# Designing a minibinder for peroxiredoxin sll1621

The target was peroxiredoxin sll1621 from Synechocystis sp.

Target sequence: MTPERVPSVVFKTRVRDESVPGPNPYRWEDKTTEQIFGGKKVVLFSLPGAFTPTCSSNHLPRYEQLFEEFQALGVDDIICLSVNDAFVMFQWGKQIGADKVKLLPDGNGEFTRKMGMLVEKSNLGFGMRSWRYSMFVNDGKIEKMFIEPEFGDNCPVDPFECSDADTMLAYLKGAEAPGVSEPVKAFVG

Starting binder sequence: SEEVRELYAIARSALVQIYQALGYYYQRRREAGGSEDAAEIDAAIEALHEMQQEVRRLRRFLRKLL

A model of the two together, with the target as the first chain:
Amino acid sequence: MTPERVPSVVFKTRVRDESVPGPNPYRWEDKTTEQIFGGKKVVLFSLPGAFTPTCSSNHLPRYEQLFEEFQALGVDDIICLSVNDAFVMFQWGKQIGADKVKLLPDGNGEFTRKMGMLVEKSNLGFGMRSWRYSMFVNDGKIEKMFIEPEFGDNCPVDPFECSDADTMLAYLKGAEAPGVSEPVKAFVG
Amino acid sequence: SEEVRELYAIARSALVQIYQALGYYYQRRREAGGSEDAAEIDAAIEALHEMQQEVRRLRRFLRKLL
């Protein structure tokens, strides 16, 4: 069952703060769902983990590459969410060169659990991780979700068929055209 | 059917190879920065994404037959 709105949670993030002395000018900052999604048009995609092959070779880089096209359609932010802590997400963003997409650590898995997307990946030694999906969120309302098929614990494959940037961009281009059918609401299977 | 399952596996294998090639080219793109090579690398990335879309379409069609 896919929620109509993004769930209320508190994300544990680290932000740059020039007032912190020394070579690591960063501090912890709690960010709420409202701070992230409120009043904004957001494309969010979620994936099984930072540094993993499909995430690093395709999912994140393509959203980064197409960022300006999303902005031209009125998207305020593109967010990559994963069940990883803020330190892991930061280092991954550095390695990939992700400057435009915002990496959002869901390290406790609370957002992912409340979205119904938290799955076991103990078959890979990952523990609990996010299923792969994307969504368009307008002021906290989930208007479209693309959930990868074969949802389940310890899925032996990693489907990547519909949550990609090209699919989302095509949807948003169609949603702006007169006569576009209502978005199909995705259901967790 | 056995034939559909075999073709589905072939499509999956092709997607794996496309993902590996994309990983290579995205790494090269990061290393190239603003160099002369960037345009050729971007063209290769675009071509691989086009291939990916077609193979995904095939895989989705085959899944409906399973």

All structures and binding changes described here were predicted by a computational model, not observed in experiments.

## The two binder helices

Round 1 combined Leu22His and Tyr26Glu in helix 1 with Glu46Gln in helix 2, and predicted binding stayed equally poor. Neither the starting binder nor the variant could be placed reliably on the target, so the start remained the working design.

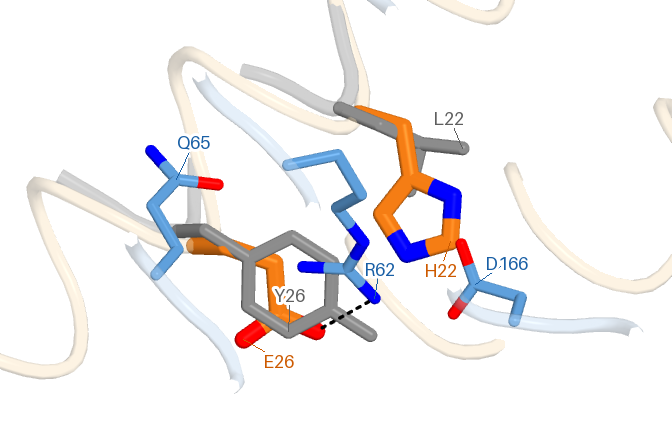
Tyr26Glu and Leu22His near target Arg62, Gln65 and Asp166 (blue), with old side chains gray, new ones orange and the old binder overlaid on the new pose. Here and below, any dashes link polar atoms that lie close in one sampled model; the description keeps to bonds found in a majority of the models.

Round 2 paired Gly23Asn in helix 1 with Asp42Tyr in helix 2. By the model, the variant was no more likely to bind, and it was dropped. Enlarging these side chains left the binding position uncertain.

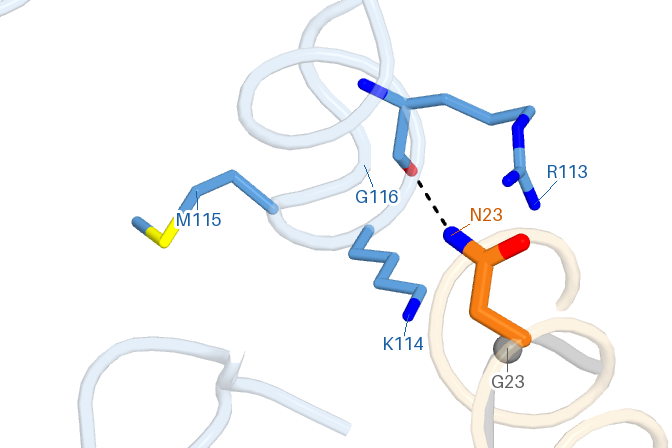
Gly23Asn near target Arg113, Lys114 and Met115, with the old binder overlaid on the new pose.

In round 3, Tyr19Met and Arg30Gly, both in helix 1, left expected affinity just as poor. Removing an aromatic ring and a positive charge produced no credible interface, and neither replacement was kept.

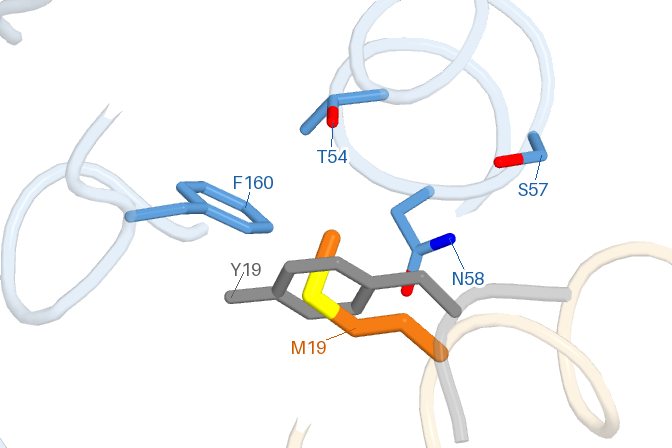
Tyr19Met beside target Thr54, Ser57, Asn58 and Phe160.

Round 4 tried Glu36Pro in helix 2, which was computed to be neutral and was set aside. Proline restricts the backbone, but the binder still had no settled place on the target.

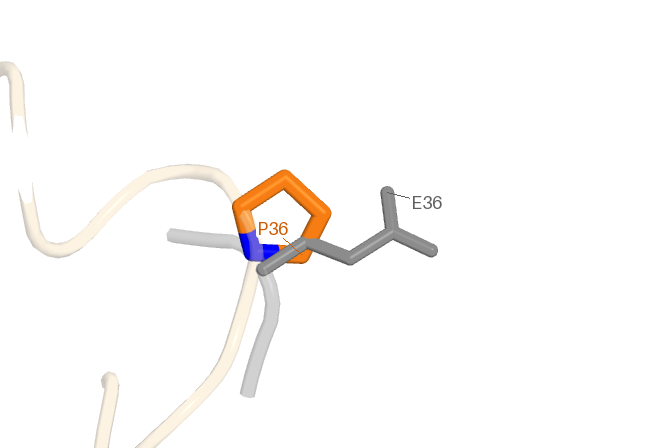
Glu36Pro, with no target residue near enough to be drawn.

Round 5 made the single replacement Tyr19Glu, and predicted binding was stronger. The binder now took a defined position, with its Glu19 hydrogen-bonded to target Thr54. A carboxylate readily accepts hydrogen bonds and probably suited this polar spot better than a bulky ring. This variant became the working design.

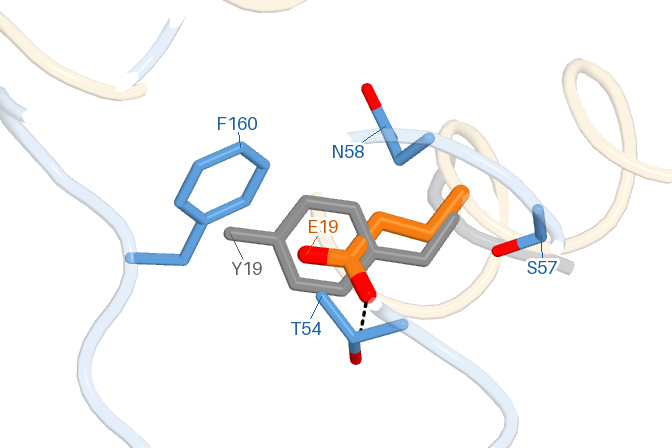
Tyr19Glu beside target Thr54, Ser57, Asn58 and Phe160.

## The far ends of the helices

Round 6 introduced Tyr26Val in helix 1 and Arg63Lys in helix 2, a pair expected to reduce affinity. Binder Tyr26 had rested against target Pro61 and Gln65 and hydrogen-bonded to the latter, whereas valine retained only the Pro61 contact. Binder position 63 traded a salt bridge with target Glu161 for a hydrogen bond to the backbone of target Lys185. Binder Gln53 also lost its bond to target Asp164. Any of these losses could have mattered, and the pair was rejected.

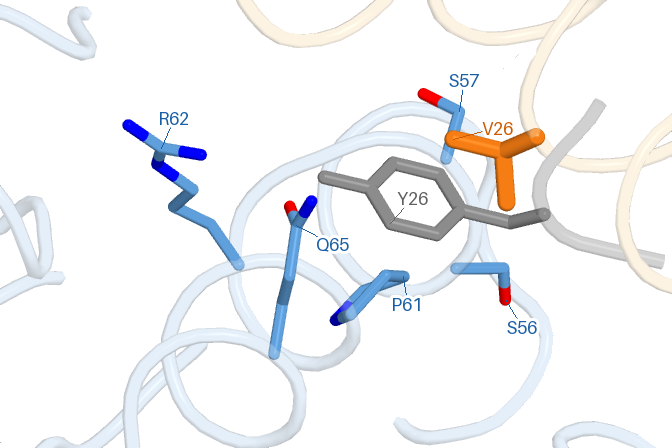
Tyr26Val near target Pro61, Arg62 and Gln65.

With Arg30Phe in helix 1 and Arg60Asn in helix 2, round 7 gave far weaker predicted binding. Binder Arg30 had lain against target Ile96, and binder Arg60 had grazed target Glu161. The variant could not be placed with confidence, so its contacts offered no explanation, and both arginines stayed.

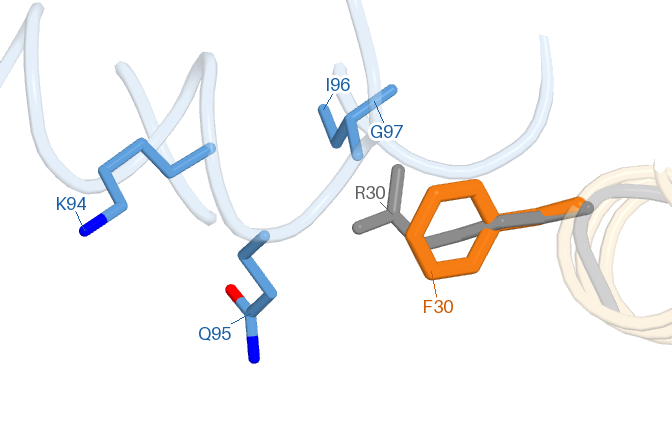
Arg30Phe near target Lys94, Gln95, Ile96 and Gly97.

## Around target Thr54, Asn58 and Phe160

Round 8 combined Glu19Gln with Arg56Phe in helix 2, and the model found the variant slightly more likely to bind. Binder Gln19 only brushed the target, without the hydrogen bond to Thr54. Binder Arg56 had bonded to the backbone of target Phe160 and formed a salt bridge with target Asp164, while phenylalanine simply lay against these residues and Glu161.

The binder also shifted, so that its Gln52 bonded to target Asn58 and its Arg30 left target Ile96. New contacts may have offset the lost polar ones. Both replacements entered the working design.

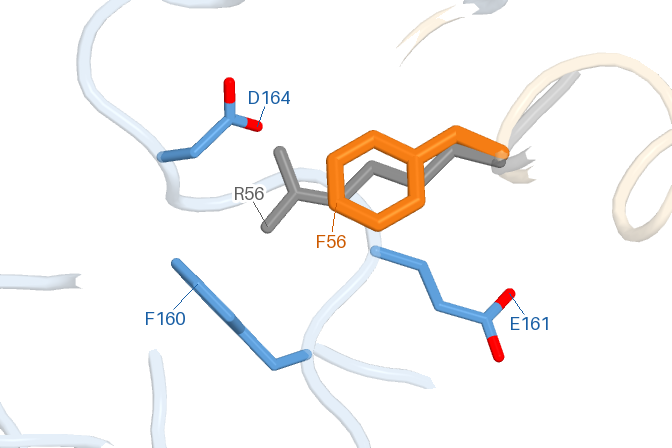
Arg56Phe beside target Phe160, Glu161 and Asp164, with the old binder overlaid on the new pose.

Round 9 brought Tyr8Asn and Gln19Tyr in helix 1 together with Arg63Ile. The set was computed to be highly unfavorable and was discarded. Binder Tyr8 had hydrogen-bonded to target Glu150, and binder Arg63 had paired with target Glu161 and touched Pro149. No reliable complex remained. That echoed the earlier binders carrying Tyr19, although the ring's effect was not isolated here.

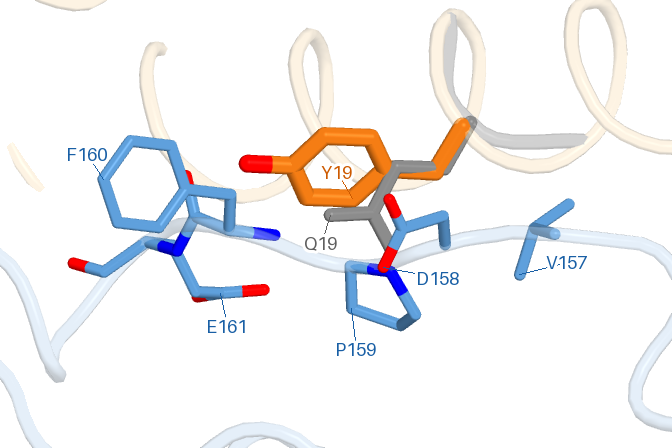
Gln19Tyr near target Val157 through Glu161, with the old binder overlaid on the new pose.

In round 10, Arg12Ile in helix 1 plus Gln52Tyr and Lys64Tyr in helix 2 made predicted binding much weaker. The replacements removed the side chains that had formed a salt bridge with target Glu150 (Arg12) and a hydrogen bond to target Asn58 (Gln52), while binder Lys64 had made no lasting contact. The variant's position was too uncertain to reveal which change mattered, and it was dropped.

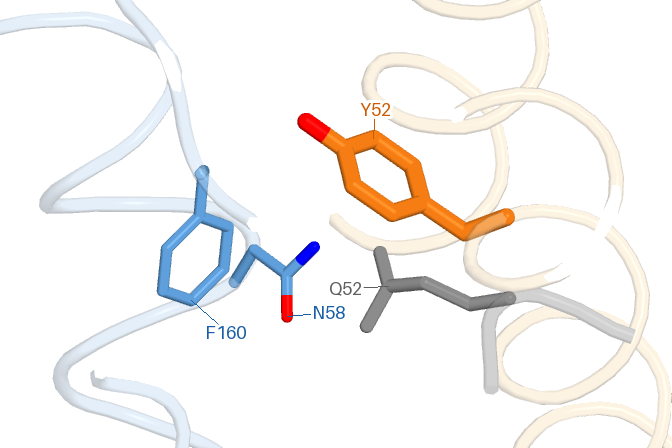
Gln52Tyr near target Asn58 and Phe160.

Round 11 tried Arg12Gln, Gln19Glu and Phe56Lys, which together were expected to enhance affinity. Binder Glu19 nestled against target Thr54 and Asn58 and hydrogen-bonded to both. Binder Lys56 recovered the polar contacts once made by arginine, with the backbone of target Phe160 and the carboxylate of Asp164. Binder Arg30 returned to target Ile96, and binder Arg60 gained a salt bridge with target Glu161.

Binder Gln12 made no consistent contact, so the former bridge to target Glu150 appeared dispensable in this setting. All three replacements were carried forward, though none could be credited alone.

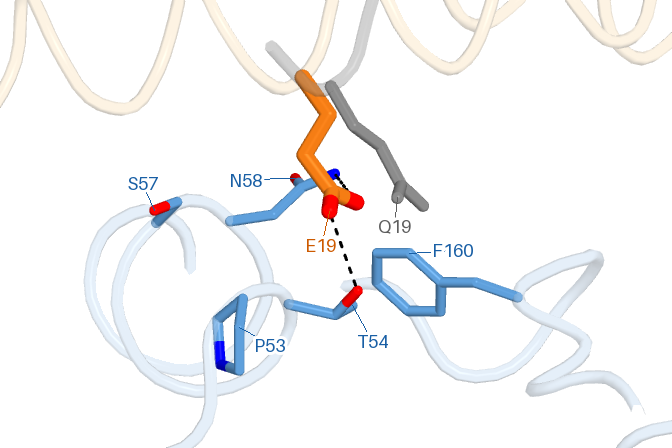
Gln19Glu among target Pro53, Thr54, Ser57, Asn58 and Phe160.

After Glu19Ser, Gln53His and Lys56Met in round 12, the binder was far less likely to bind, by the model. Its short Ser19 only skimmed target Ser57 and Asn58. Its Met56 touched target Phe160 and Glu161 but had no charge to pair with Asp164. Its His53, in helix 2, preserved glutamine's contacts with target Asp164 and Asp166. The lost polar bonds at binder positions 19 and 56 were therefore plausible causes, although round 8 had tolerated similar losses in a shifted pose. The working design was unchanged.

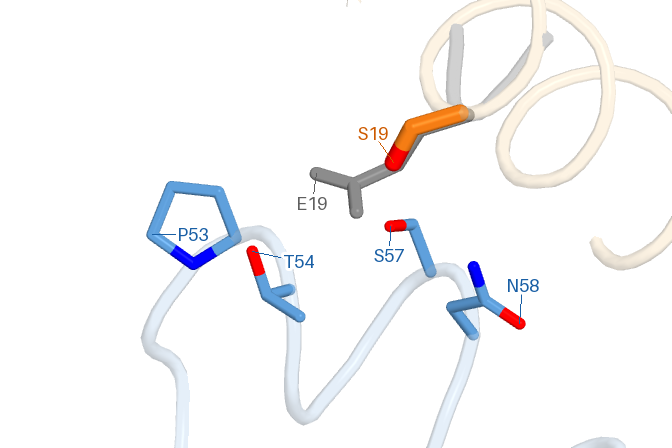
Glu19Ser beside target Pro53, Thr54, Ser57 and Asn58.

## Along target Ser57 to Gln65 and neighbouring surfaces

Round 13 paired Gly23Asn with Arg30Ile, and predicted binding fell sharply. Binder Gly23 had sat just within reach of target Ser57, and binder Arg30 against target Ile96, but the variant had no dependable placement. Asparagine may have crowded the interface, or isoleucine may have lacked arginine's reach. Neither was kept.

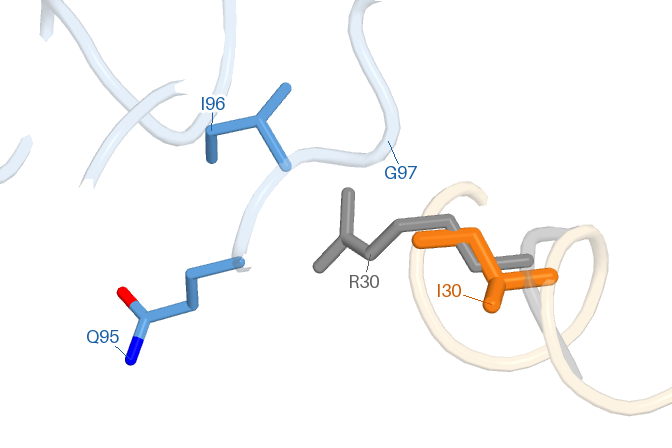
Arg30Ile near target Gln95, Ile96 and Gly97.

Round 14 tested Arg29Lys in helix 1, leaving expected affinity about the same. The arginine had no stable partner on the target, and lysine, with the same charge, made only glancing contact with target Gln65. The working design retained Arg29.

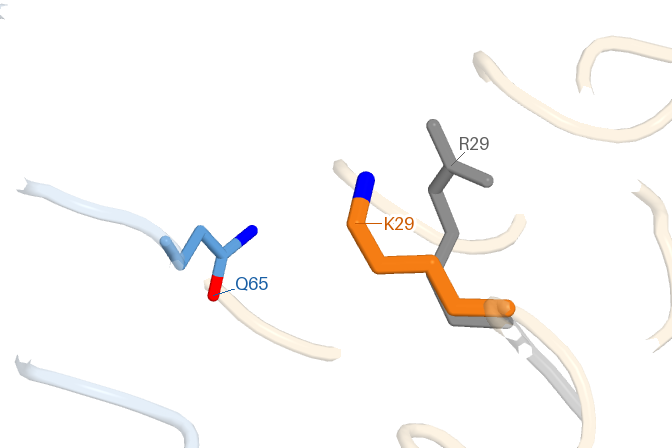
Arg29Lys near target Gln65.

In round 15, His49Ser and Gln53Tyr, both in helix 2, were computed to be strongly unfavorable. Binder Ser49 still touched target Arg62, as histidine had. Binder Tyr53 spread over target Asp166, Thr167 and Val180 but lacked glutamine's hydrogen bond to Asp164. The bridge from binder Lys56 to target Asp164 also disappeared, as did the bond from binder Tyr26 to target Gln65. The added surface contact apparently did not repay this disruption, and the pair was rejected.

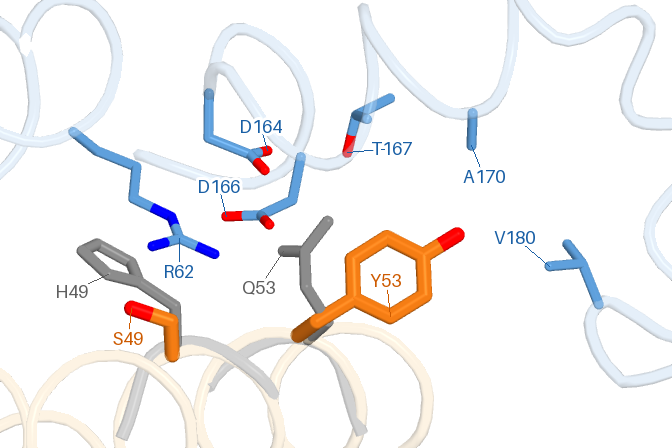
Gln53Tyr and His49Ser near target Arg62, Asp164, Asp166, Thr167 and Val180, with the old binder overlaid on the new pose.

Round 16 combined Arg29Lys with Glu46Asp, and predicted binding became stronger. Binder Asp46 kept glutamate's salt bridge with target Arg62, binder Lys29 again grazed target Gln65, and binder Asp42 gained a hydrogen bond to that same glutamine. Because Arg29Lys alone had been neutral, the gain pointed to Glu46Asp, by itself or together with the lysine. The shorter acid may have held the same bridge with less flexibility to lose. Both replacements joined the working design.

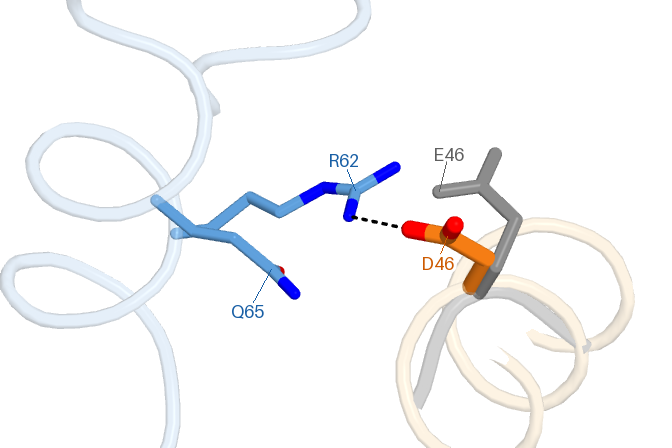
Glu46Asp beside target Arg62 and Gln65.

Round 17 tried Tyr26Trp, which was expected to reduce affinity greatly. Tryptophan lay against target Pro61 and Gln65 but did not reproduce tyrosine's hydrogen bond to Gln65, and binder Asp42 lost its bond there too. Taken with the valine variant, this suggested that the site favored a ring with a well-placed hydroxyl over hydrophobic bulk alone. Tyrosine stayed.

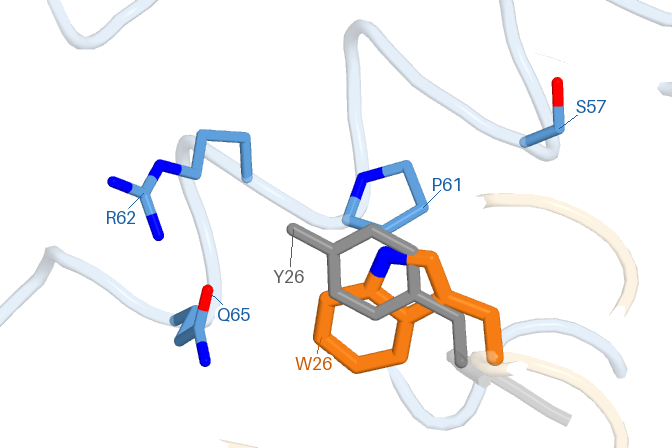
Tyr26Trp near target Ser57, Pro61, Arg62 and Gln65.

## The interface as a whole

The best design was that of round 16, which differed from the start by Arg12Gln, Tyr19Glu, Arg29Lys, Glu46Asp and Arg56Lys. Its predicted binding was far stronger than that of the starting binder, and its interface was modelled with moderate confidence.

Final binder sequence: SEEVRELYAIAQSALVQIEQALGYYYQRKREAGGSEDAAEIDAAIDALHEMQQEVKRLRRFLRKLL

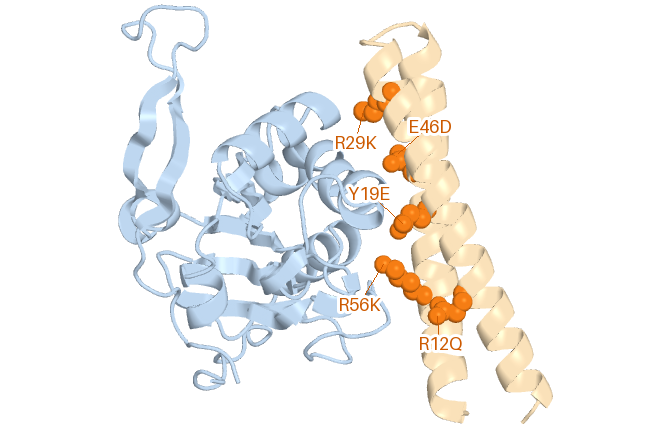
The final complex, with the target pale blue, the binder pale orange and side chains that differ from the start as orange spheres.

On binder helix 1, the predictions favored glutamate at position 19 to hydrogen-bond with target Thr54 and Asn58, and tyrosine at 26 to cover target Pro61 while bonding to Gln65. Single replacements supported both choices. Arginine at 30, against target Ile96, was supported only by combined changes.

On binder helix 2, they favored complementary charges and hydrogen bonds. Binder Asp42 bonded to target Gln65, while binder Asp46 paired with target Arg62 and binder His49 leaned against it. Farther along, binder Gln53 and Lys56 engaged target Asp164, and binder Arg59, Arg60 and Arg63 formed salt bridges with target Glu161. This called for short acids near the target's arginine and long basic side chains near its acidic patch, although phenylalanine at 56 was tolerated in a shifted pose.

The predictions argued against tyrosine at binder position 19 and tryptophan at 26. Less directly, they disfavored serine at 19, valine at 26, hydrophobic replacements at 30 and tyrosine at 52 or 53. Overall, they favored polar side chains of suitable length and charge over added bulk.